Q: The target is an SDR family NAD(P)-dependent oxidoreductase from Pseudomonadota.

Target sequence: MTNTTKTALVTGASRGIGRAIAERLANDGYCVIVNYAGNKESAQETVNIIQAKGGQAVAIQANIARGLG

Starting nanobody, numbered sequentially: EVQLVESGGGLVQPGGSLRLSCTASGMISSNPLMGWYRQAPGNQRELAATIVGSTFLIYADSVKGRFTISRDKNTVYLQMNSLKPEDTAVYYCHLEIVSRGSPNTEYWGQGTQVTVSS

This is the structural model for those sequences.
Amino acid sequence: MTNTTKTALVTGASRGIGRAIAERLANDGYCVIVNYAGNKESAQETVNIIQAKGGQAVAIQANIARGLG
Amino acid sequence: EVQLVESGGGLVQPGGSLRLSCTASGMISSNPLMGWYRQAPGNQRELAATIVGSTFLIYADSVKGRFTISRDKNTVYLQMNSLKPEDTAVYYCHLEIVSRGSPNTEYWGQGTQVTVSS
């Protein structure tokens, strides 16, 4: 069986609207990159929420908000 | 069990180049994240570059345009060009295996010293 998972990057995903988007994408089958700049604990909470529902996520620290274009 | 074997560090003059490589020995059967973090003395470990899966690339702003990450199966490479003294650090290979319904598993290399000095 081949597991091919699309990857989605969500900036600001540690809380609020970004978290909700990350959860929705994970529910749709994406492996979600939860990007954060300074608050690892909040980002890990989003990862934990996704994983508790059987999804895939990883928290990555990087200042990449300027790269959305 | 996975082990990471790093190579390619060393001493180089400003403006020079180095290529780091890291091979994961063991089975990697899912959607891994492989890359490089670096830590200068007295500083926190910070991301330099990583690949998620096979094609999703992430670079720290401080290395964009100068470093290039690539991956061939279980081996990740970091081509480091236009090196500056501020790139001096221990570079650690990082592997994260992304799981469903459980915590991810992380592996770290022993680190390889990169020194950029005239």

A: All structures and effects here come from computation, not from experiment.

Q: What do S to I at position 99 and N to A at position 104 do in the binder's CDR3?

A: They are predicted to weaken binding, and the complex cannot be modelled reliably. S99 only grazes the target, but N104 hydrogen bonds to target Q51 and the A57 backbone, which alanine's side chain cannot do.

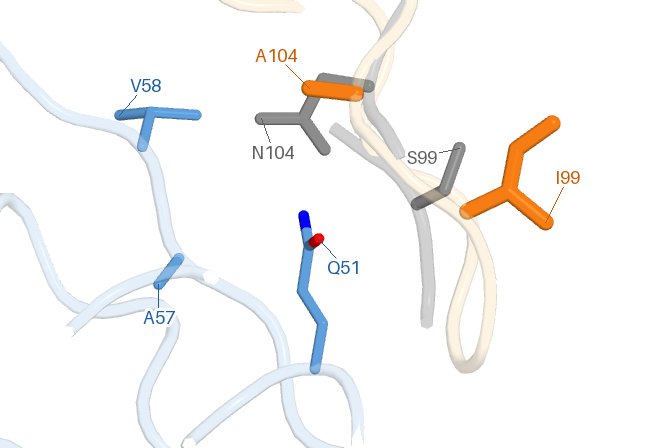
Binder N to A at 104 and S to I at 99 near target Q51, A57 and V58, with old side chains gray, new ones orange and target residues blue. These views use one predicted model apiece and draw its polar contacts as dashes; the text follows the consensus of the predictions, so the two can differ.

Q: What about S to R at position 30, G to M at 53 and V to I at 98?

A: The predicted effect is positive, and all three join the parent sequence. In CDR2, M53 reaches target T5 and C31, which glycine did not. I98 keeps target C31 and Q56 and adds V58, while CDR1 position 30 still has no stable contact. Fuller nonpolar packing plausibly helps.

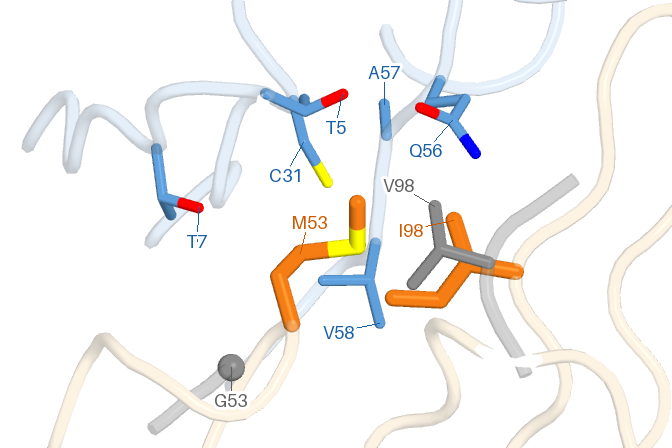
V to I at 98 and G to M at 53 beside target T5, C31, Q56 and V58.

Q: And L to F at position 33, S to D at 99 and R to H at 100?

A: Binding is predicted to diminish sharply, with no trustworthy structure. In the parent, L33 rests against target V58 and I60, the S99 backbone bonds to target Q51, and R100 bonds to target Q56 and the G54 backbone. Histidine may lack that reach.

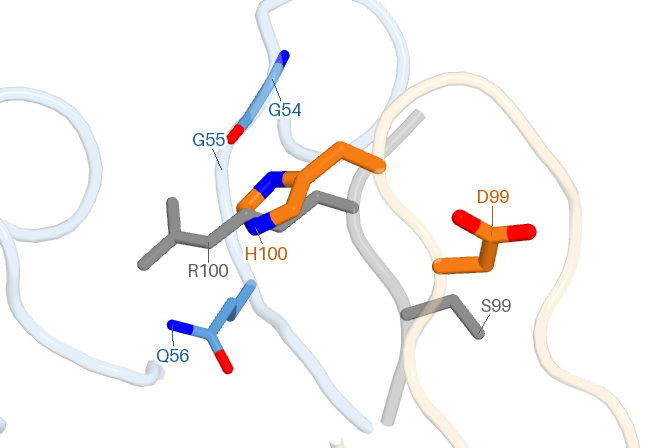
R to H at 100 and S to D at 99 near target G54, G55 and Q56.

Q: How do L to R at position 33 and N to S at 104 fare?

A: They score below the parent. R33 retains target I60 but loses V58, and a charge probably suits that hydrophobic patch poorly. The shorter S104 gives up asparagine's hydrogen bonds and only brushes target Q51.

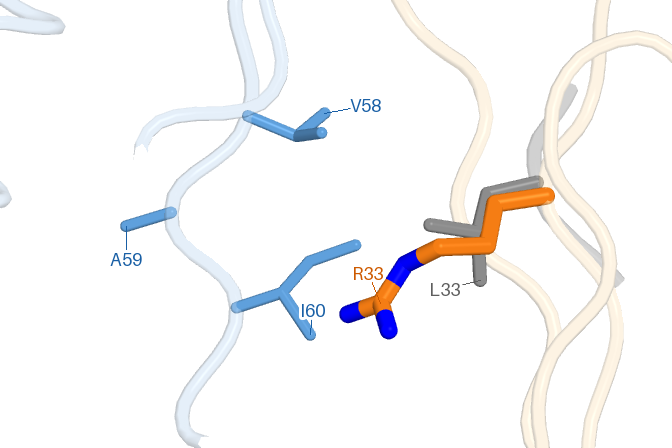
L to R at 33 beside target V58, A59 and I60.

Q: What follows from T to V at position 50 and S to R at 99?

A: The pair is computed to be favorable and is carried forward. V50, like threonine, just skims target I60, and R99 lacks serine's backbone bond to target Q51, so the contacts do not explain the gain.

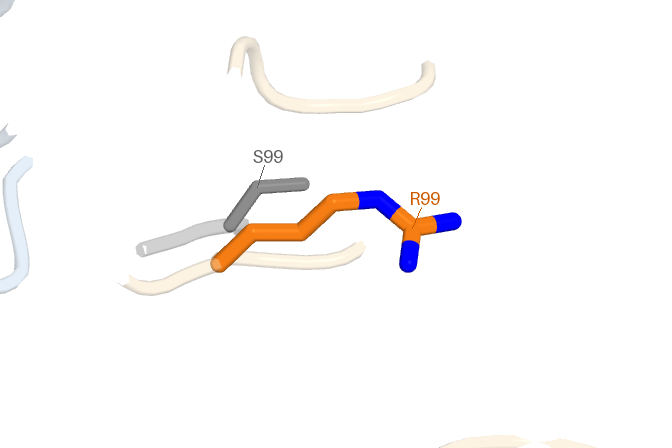
S to R at 99, with no target residue close enough to draw.

Q: What about L to Y at position 33, I to L at 98 and P to T at 103?

A: The predicted effect is strongly negative, and the binder's placement becomes uncertain. P103 hardly meets the target, but L33 and I98 both lie against target V58. A bulky ring or different branching may spoil that fit.

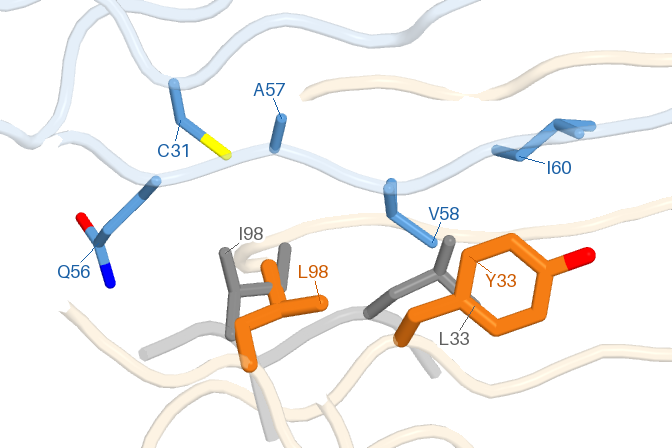
I to L at 98 and L to Y at 33 near target C31, Q56, V58 and I60.

Q: And M to F at position 53 with G to T at 101?

A: This round is predicted to diminish binding. F53 covers target T5 and C31 as methionine does. T101 loses glycine's backbone hydrogen bond with target Q51, making it the likelier cause.

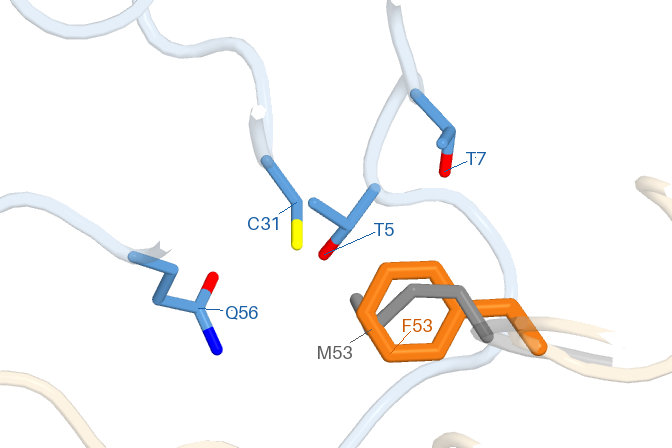
M to F at 53 beside target T5, T7, C31 and Q56.

Q: What does V to Y at position 52 do alone?

A: It is computed to be unfavorable. Tyrosine leaves target I33 for T7 and C31, and binder M53 loses its own contact with C31. The ring apparently crowds out its neighbour.

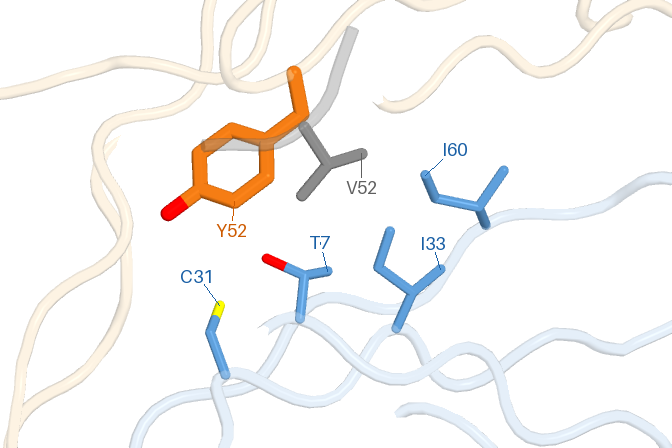
V to Y at 52 among target T7, C31, I33 and I60.

Q: How about F to P at position 56 and R to K at 100?

A: Together they are predicted to weaken binding. F56 spans target T7, L9 and I33, whereas proline holds none, and binder V52 and M53 lose their packing too. K100 still touches target Q56 but lacks arginine's hydrogen bonds, despite sharing its charge.

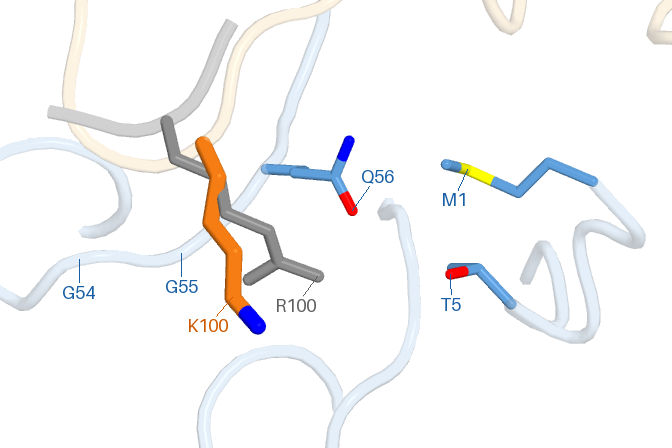
R to K at 100 near target G54, G55 and Q56.

Q: And S to E at position 54?

A: The predicted effect is neutral, so the parent stays. Neither side chain makes lasting contact with the target.

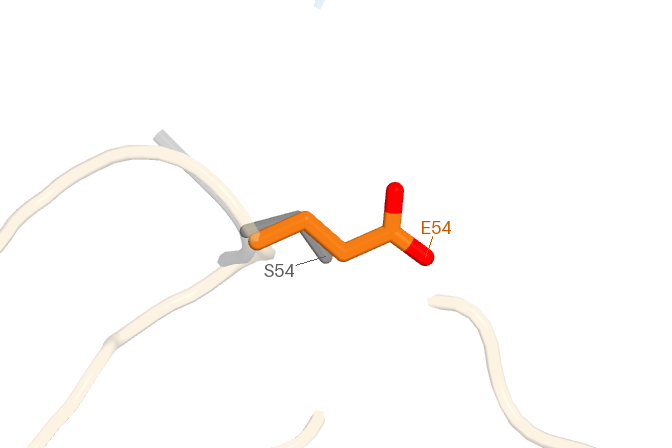
S to E at 54, with no target residue within drawing range.

Q: What happens with Y to R at position 59 and N to H at 104?

A: They score far below the parent and yield no dependable structure. Y59 only grazes target I64. Histidine may be unable to reproduce the bonds from N104's compact amide to target Q51 and A57.

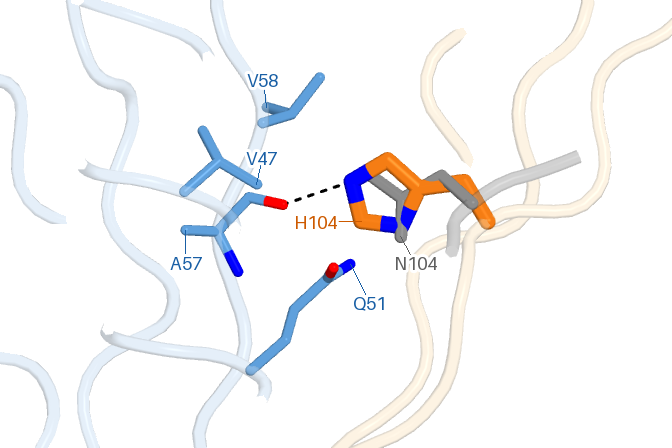
N to H at 104 near target V47, Q51, A57 and V58.

Q: What about L to Y at position 57 and S to K at 102?

A: Predicted binding is essentially unchanged, and neither is kept. Position 57 stays off the target. Position 102 bonds to target Q51 through its backbone, which lysine also supplies.

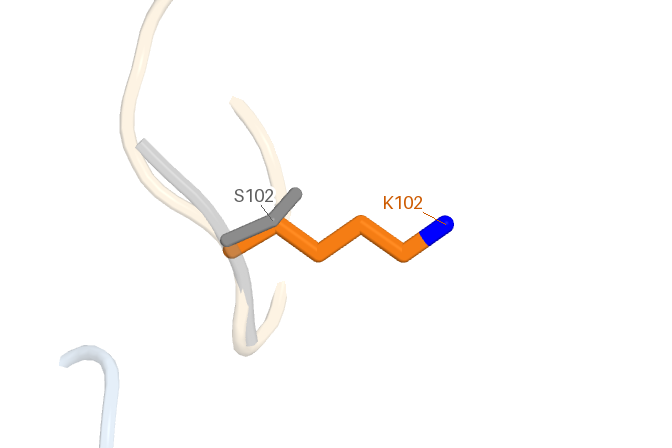
S to K at 102, with no target residue near enough to show.

Q: And L to Q at position 57 with R to W at 100?

A: The predicted effect is negative. Q57 also stays clear of the target. W100 lies against target G55 and Q56 but drops arginine's hydrogen bonds, suggesting that bulk cannot replace them.

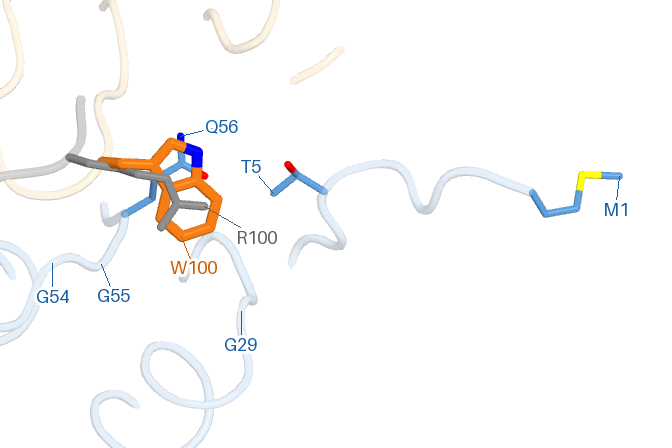
R to W at 100 near target G54, G55 and Q56.

Q: How do S to E at position 54 and G to Y at 101 fare together?

A: They are predicted to boost binding, and both enter the parent. Y101 preserves the backbone bond with target Q51 and adds packing against A52, K53 and G54, where a target helix ends. E54 still makes no stable contact and was neutral alone, so tyrosine probably earns the credit.

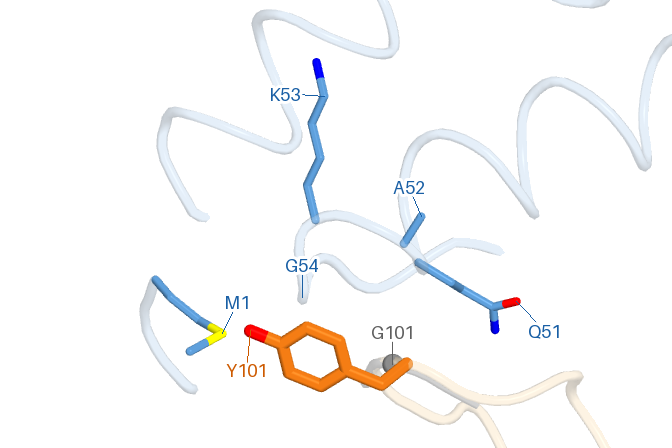
G to Y at 101 beside target Q51, A52, K53 and G54.

Q: What about V to S at position 52 and R to N at 100?

A: They are computed to be highly unfavorable. Small, polar S52 abandons target I33, while binder L33 and M53 lose hold of target I60 and C31, respectively. N100 bonds to the backbone of target G54 and G55 but no longer reaches Q56.

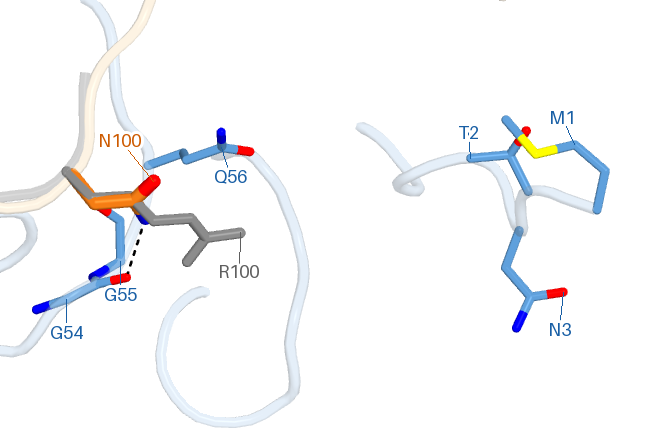
R to N at 100 near target G54, G55 and Q56.

Q: And N to K at position 31 with N to D at 104?

A: Binding is predicted to weaken greatly. K31 gains a hydrogen bond to target T5, where asparagine only brushed Q56. D104 keeps target Q51 but loses the A57 backbone, probably because aspartate cannot donate a hydrogen bond to a carbonyl.

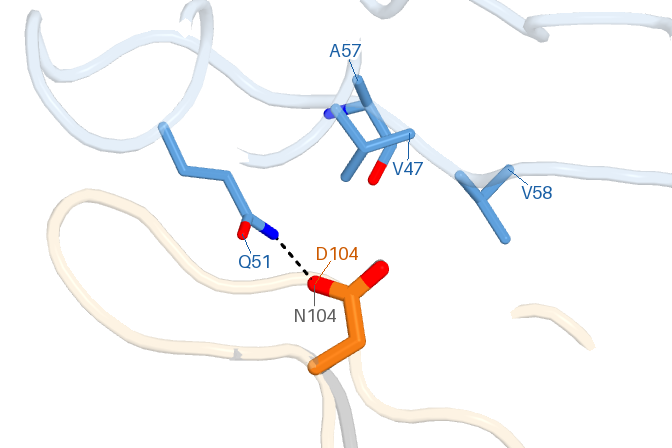
N to D at 104 near target V47, Q51, A57 and V58.

Q: What does P to A at position 32 do?

A: It scores far above the parent and is kept. Neither residue holds the target, but binder R30 now lies against target M1 and hydrogen bonds with M1 and N3. Removing proline's constraint may let CDR1 settle against the target's N-terminus.

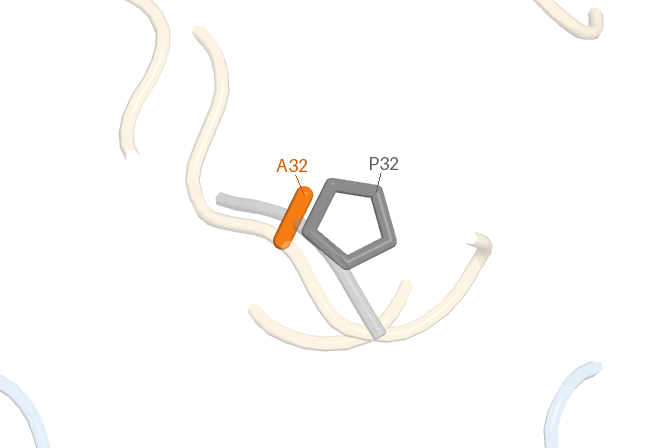
P to A at 32, with no target residue close enough to appear.

Q: Which design is best overall?

A: This last one, which scores far above the start and has a confidently predicted interface.

Final sequence: EVQLVESGGGLVQPGGSLRLSCTASGMISRNALMGWYRQAPGNQRELAAVIVMETFLIYADSVKGRFTISRDKNTVYLQMNSLKPEDTAVYYCHLEIIRRYSPNTEYWGQGTQVTVSS

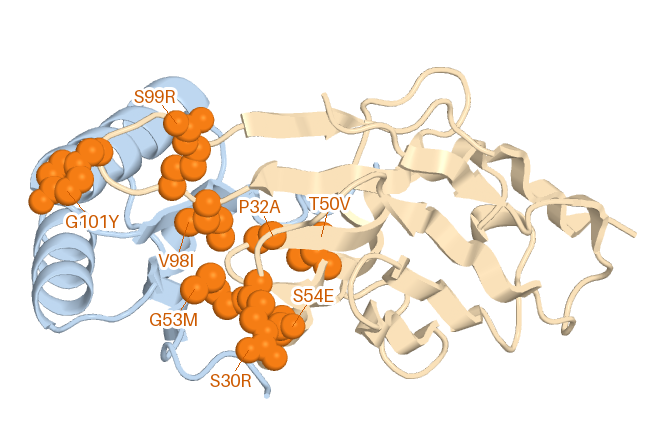
The whole final complex, with the target pale blue, the binder pale orange and side chains that differ from the start as orange spheres.

Q: What does this target want from a binder?

A: The predictions favor well-fitted hydrophobic side chains over the target's strands: binder L33 and I98 at target V58, V52 and F56 at I33, and M53 at C31. In CDR3 they favor arginine at 100 and asparagine at 104 for hydrogen bonds, tyrosine at 101 for packing, and a backbone that bonds to target Q51. Alanine at 32 appears to help binder R30 engage the target's N-terminus.

They disfavor tyrosine at 52 and, less certainly because these mutations come bundled with others, rings or charge at 33, serine at 52, proline at 56, threonine at 101, and every replacement tried for R100 or N104.